Q: The target is the anti-sigma F factor antagonist from Bacillota.

Target sequence: MLKLVTVMKQGVLVVRLTGELDVCGANEFRAVVDEALEASGAKHILLNMQGVSFIDSSGLGVILGRYRHIAPLGGKILVVHLAPQVQRIFELAGLMKILNIYQSEDQALELL

Starting binder: MKLTEKQLKEIGEKYTEKNLKARDKSGAELGFDNFFEGFSDEEVEEIKNTKEYKDYDKAAEDFLKVLRSL

Predicted starting complex, target first:
Amino acid sequence: MLKLVTVMKQGVLVVRLTGELDVCGANEFRAVVDEALEASGAKHILLNMQGVSFIDSSGLGVILGRYRHIAPLGGKILVVHLAPQVQRIFELAGLMKILNIYQSEDQALELL
Amino acid sequence: MKLTEKQLKEIGEKYTEKNLKARDKSGAELGFDNFFEGFSDEEVEEIKNTKEYKDYDKAAEDFLKVLRSL
């Protein structure tokens, strides 16, 4: 199960995730994040993944889908607090060149 | 025999590249179990017959083997 909390900070949609980005988590992520983007008009997404212990191809897919949507608008996906096992998957999938990885939400917002 | 780090990254990066290309071609939310929701059976067949989808499907199969080995 994936729990999401969304908040707007400095024009960025901040999404704080807890749980697993598997099939069920990916469906919830898409539903919540797409609605929040539309409601806020934000083009930047910050993913706080401190609570995320697992990701599979479904989770990678929804992240890639949001990247495909916002990148043509000049939007970026910022990521903080990757667990080592999740970072390993991101590295293998080549997401480190697509995503912008920071040490904290504050750092990500400051350097955006 | 265990794959090298370079081989693992090539598989994962190909997955990402082919996923994005297939999404650009079809508009489908690839990588979701329900990514064909909202498409007719005929539209699904058309998508599955594209080169881009077939490349993605093979790359996804290869990358799933990598993920299961971690």

A: All structures and binding outcomes here are computed rather than measured.

Q: The binder's F63, in helix 3, rests against target L60, L92 and A93. What does F63L do?

A: It brings a large predicted loss. Leucine keeps only the A93 contact, and binder K9 and E13 let go of target L92. In this design, the ring probably spans a patch that leucine cannot.

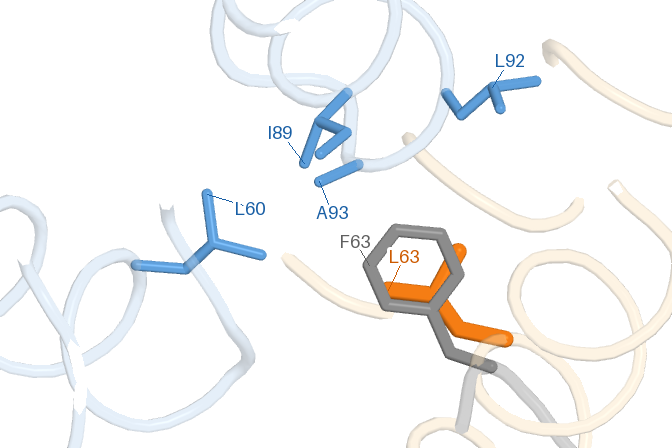
F63L beside target L60, I89, L92 and A93, with the old side chain gray, the new one orange and target residues blue. Each close-up shows one of several predicted models, with close polar atoms joined by dashes; a bond that most other predictions lack is treated as absent in the text.

Q: G12, in binder helix 1, grazes target L92 and A93. How about G12I?

A: The calculation strongly disfavors it and finds no reliable bound arrangement. Glycine, lacking a side chain, may let the helix sit close to the target.

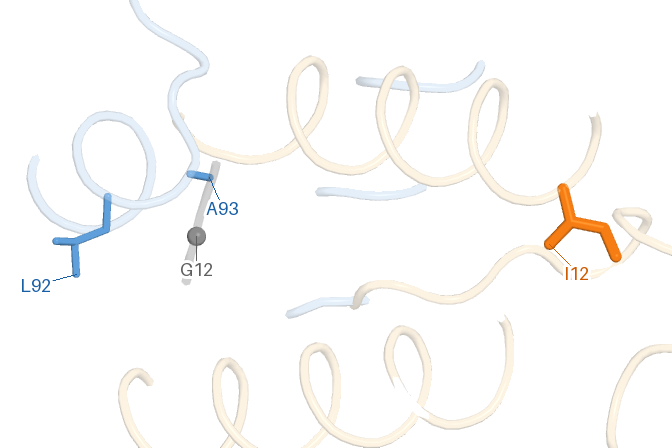
G12I laid onto the earlier design's pose, near target L92 and A93.

Q: Back at F63, against target L60, L92 and A93, what about F63V?

A: That is predicted to be very harmful. The binder's placement becomes uncertain, perhaps because valine, too, lacks the ring's reach.

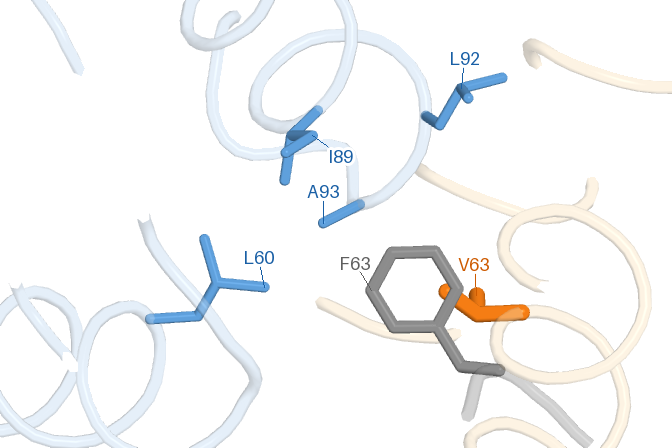
F63V with target L60, I89, L92 and A93.

Q: Binder D24, in helix 1, forms a salt bridge with target R68. What happens with D24E?

A: The predicted loss is large, and no dependable complex emerges. The charge is unchanged, so the extra length may be responsible, but there are no contacts to confirm it.

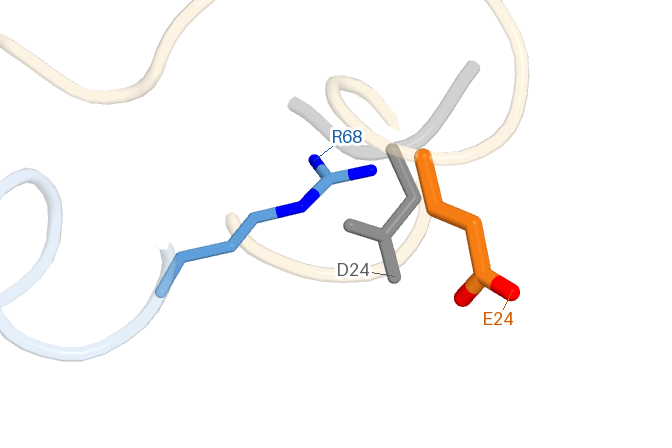
D24E with target R68.

Q: And F63E, replacing the ring that meets target L60, L92 and A93?

A: It is heavily disfavored, again without a trustworthy pose. A carboxylate is probably costly to bury against those nonpolar residues.

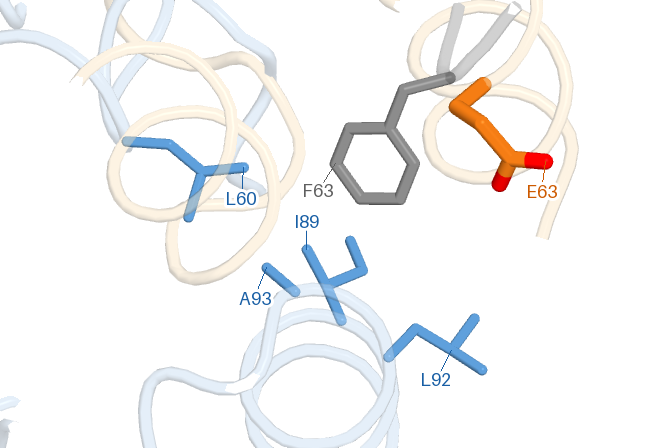
F63E laid onto the earlier design's pose, near target L60, I89, L92 and A93.

Q: The binder's L64, in helix 3, has no consistent target contact. How does L64D fare?

A: It is a predicted gain, and this variant replaces the start as the incumbent. Aspartate hydrogen-bonds to both the backbone and side chain of target S57, likely turning an idle position into a polar anchor.

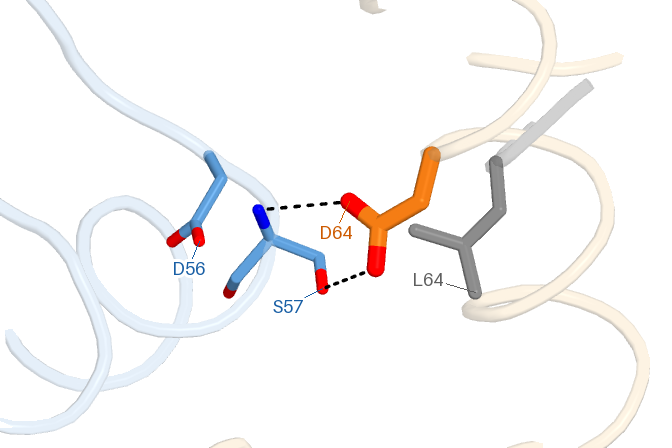
L64D with target D56 and S57.

Q: Further along that helix, L67 lies against target D56 and I89. What of L67I?

A: The mutation is predicted to be helpful and is kept. Isoleucine holds both contacts and adds target F54, while binder L8 now meets target L92. Branching nearer the backbone seems to fit this surface better.

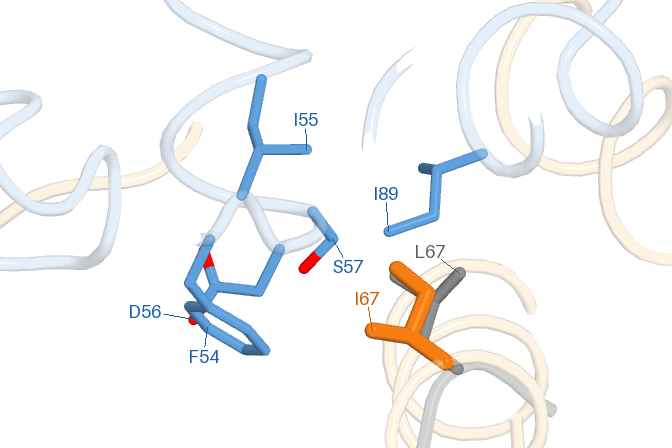
L67I with target F54, I55, D56, S57 and I89.

Q: In the binder's loop, E29 touches target R30 and pairs with R66, while F35 has no stable partner. Binder F63 covers target L60, I89, L92 and A93. What about E29D, F35Q and F63I together?

A: The calculation favors the set, and all three join the incumbent. D29 forms salt bridges with both arginines, though near the like-charged target D34. Q35 stays unengaged, and I63 contacts target S57. Binder D33 and N34 gain hydrogen bonds to target N27 and R30, respectively. A better-attached loop may offset losing the ring, but no single mutation can be credited.

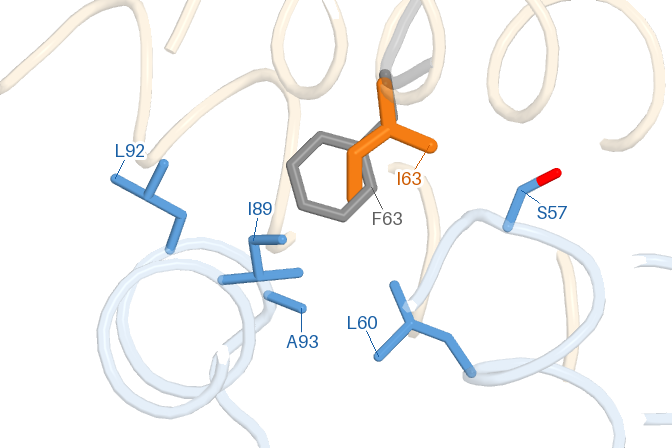
F63I with target S57, L60, I89, L92 and A93.

Q: Now D29 bridges target R30 and R66, I63 meets target S57, and I67 meets target F54, D56 and I89. What comes of D29Y, I63V and I67W?

A: A large predicted loss. Y29 hydrogen-bonds to R66 but forms no salt bridges, V63 only brushes S57, and W67 spreads onto target S57, L60 and A93 while leaving F54. Lost charge pairing or excess bulk could be the cause.

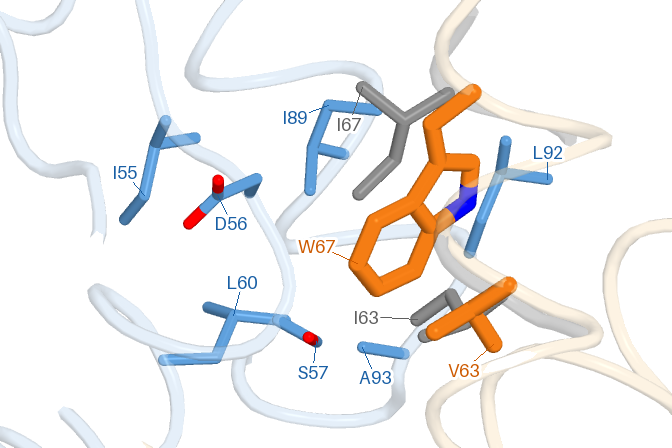
I67W and I63V with target residues including D56, S57, L60 and I89.

Q: What does G12A do, where glycine skims target L92 and A93?

A: It is predicted to be very harmful. Alanine settles against L92, but binder K9 loses that residue and binder E13 loses its salt bridge to target K97. Even a methyl group may shift helix 1.

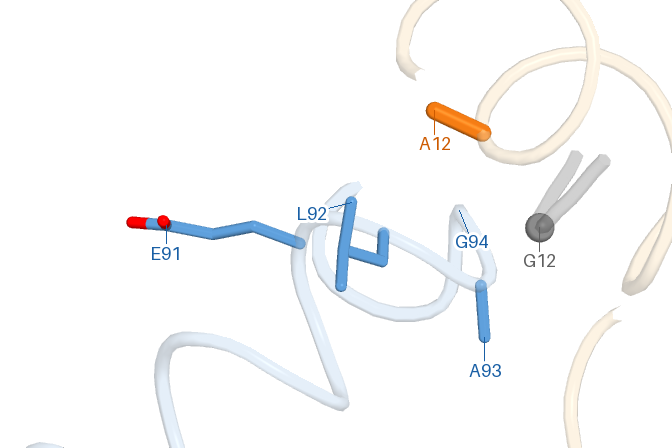
G12A with target E91, L92, A93 and G94.

Q: Take D29Y, F32Q and D64Q. D29 pairs with target R30 and R66, loop residue F32 lies across target A26, N27, R30 and V62, and D64 bonds to target S57.

A: This variant is strongly disfavored. Y29 loses both salt bridges, and Q32 retains only R30 and V62, although Q64 still bonds to S57 and also to target D56. Both variants containing D29Y fare badly, which casts suspicion on it without isolating it.

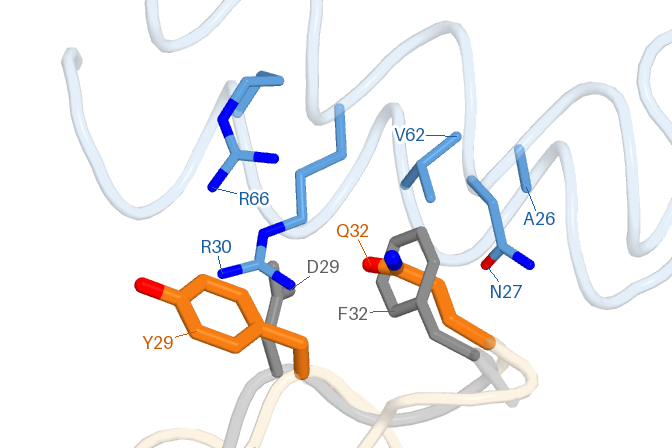
F32Q and D29Y with target A26, N27, R30, V62 and R66.

Q: L8, in binder helix 1, leans on target L92. And L8I?

A: It comes out as a predicted loss. Isoleucine still reaches L92, but binder K9 and E13 part from target L92 and K97, respectively. Its branching may sit less comfortably in this stretch of helix.

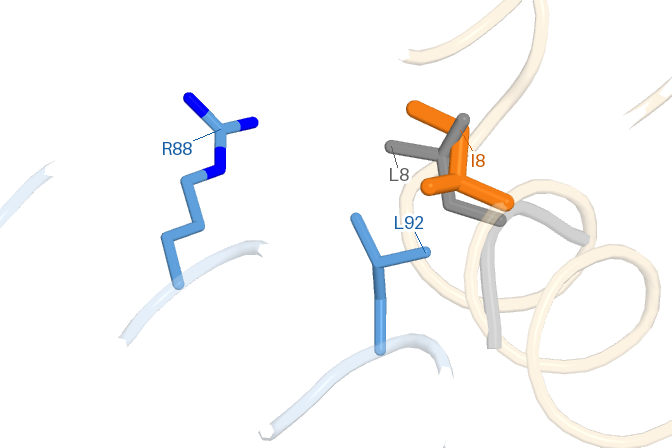
L8I with target R88 and L92.

Q: Binder N34 hydrogen-bonds to target R30, its loop neighbor Q35 has no regular partner, and A60 in helix 3 grazes target S57. How do N34E, Q35F and A60Q do?

A: Together they are predicted to be very harmful. Neither E34 nor F35 engages the target steadily, Q60 still only grazes S57, and helix 1 sheds contacts. The missing R30 bond may contribute.

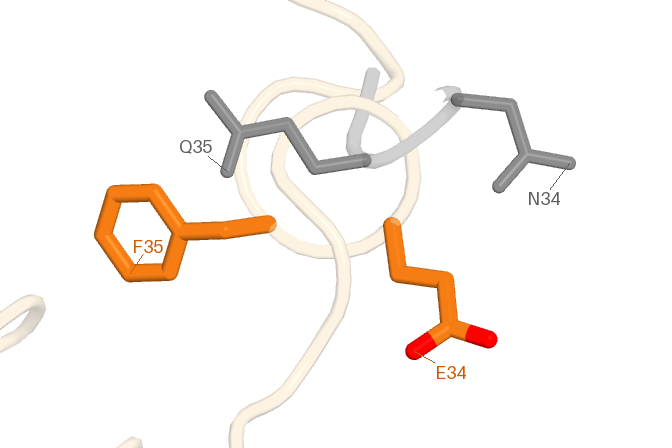
N34E and Q35F, with the old binder laid onto the new pose and no target residue close enough to draw.

Q: What about G12M, at the glycine lightly touching target L92 and A93?

A: The calculation disfavors it, though less than alanine or isoleucine. Methionine contacts target I89, L92 and A93, but binder E13 loses its backbone bond to L92 and its salt bridge. The flexible side chain may partly repay the cost of displacing the helix.

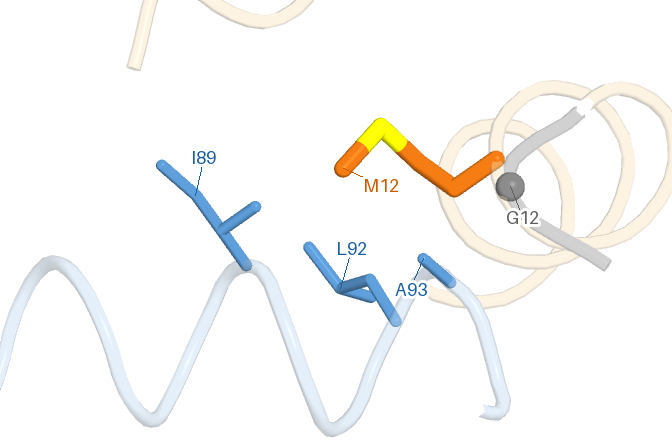
G12M with target I89, L92 and A93.

Q: T16, in binder helix 1, touches target L64 and bonds to the backbone of target A93. In the loop, G31's backbone bonds to target S58, and N34 to target R30. What follows from T16M, G31N and N34Q?

A: The predicted loss is large. M16 lies against target L64 and L95, but all three hydrogen bonds disappear. The added nonpolar contact apparently cannot replace them, though the blame cannot be divided.

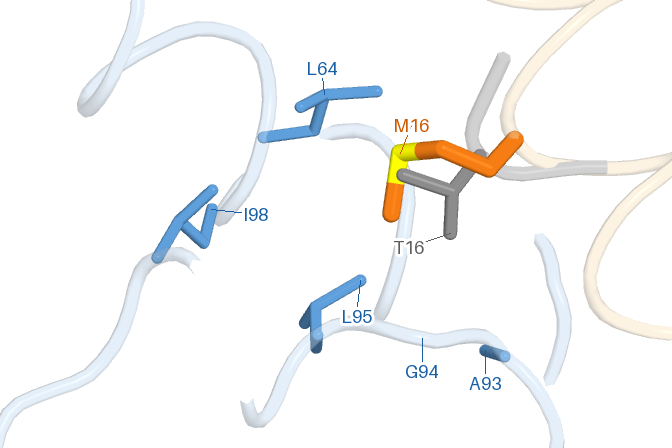
T16M with target L64, A93, G94, L95 and I98.

Q: And L8M, Y15F and F32S? L8 meets target L92; Y15, also in helix 1, touches target S57 and L60 and bonds to the S57 backbone; F32 covers target A26, N27, R30 and V62.

A: The combination is predicted to be harmless but no improvement, so the incumbent stays. M8 and F15 preserve the packing, minus tyrosine's hydrogen bond, while S32 hardly reaches the target. New links from binder N34 and E37 to target R30 may compensate.

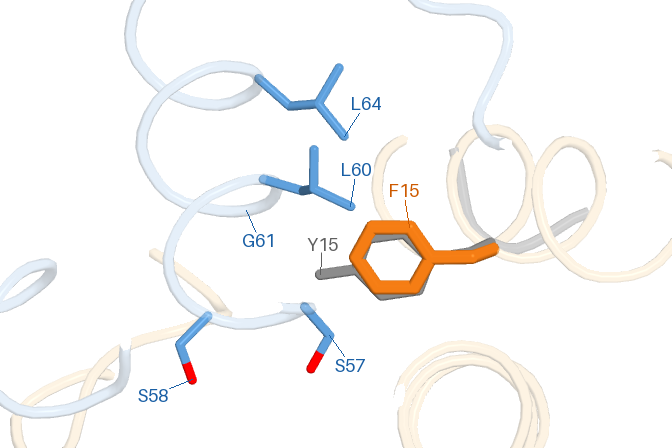
Y15F with target S57, S58, L60, G61 and L64.

Q: Which design is best overall?

A: The incumbent carrying E29D, F35Q, F63I, L64D and L67I, a large predicted gain over the start with a confidently modelled interface.

Final binder: MKLTEKQLKEIGEKYTEKNLKARDKSGADLGFDNQFEGFSDEEVEEIKNTKEYKDYDKAAEDIDKVIRSL

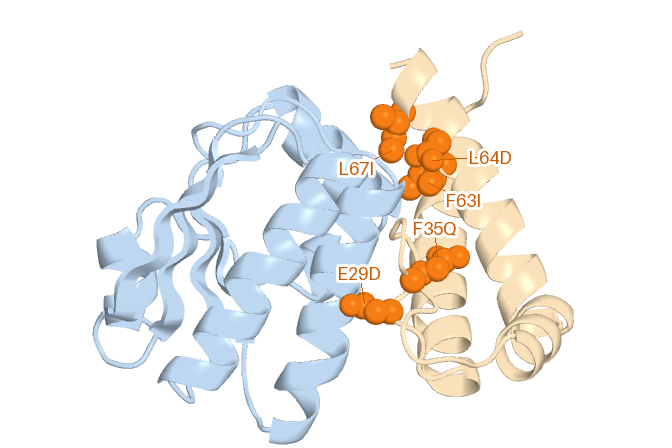
The final complex, target pale blue and binder pale orange, with side chains that differ from the start as orange spheres.

Q: What does this target want from a binder?

A: The predictions favor nonpolar packing edged by polar anchors. In helix 1, that means leucine at 8 and glycine at 12 beside target L92, and aspartate at 24 for target R68. An aromatic ring at 15 and threonine at 16 meet target L60 and L64.

In the loop, they favor aspartate at 29 for target R30 and R66, with hydrogen bonds from G31 and N34, while F32 appears replaceable in some settings. The evidence for the loop, and for 15 and 16, comes only from combined mutations.

In helix 3, they favor aspartate at 64 for target S57 and isoleucine at 67 for target F54 and I89. Isoleucine serves at 63 alongside the other retained changes, whereas leucine, valine and glutamate are poor substitutes for the starting phenylalanine. The predictions also argue against adding a side chain at 12, lengthening D24, and combinations that remove the negative charge at 29.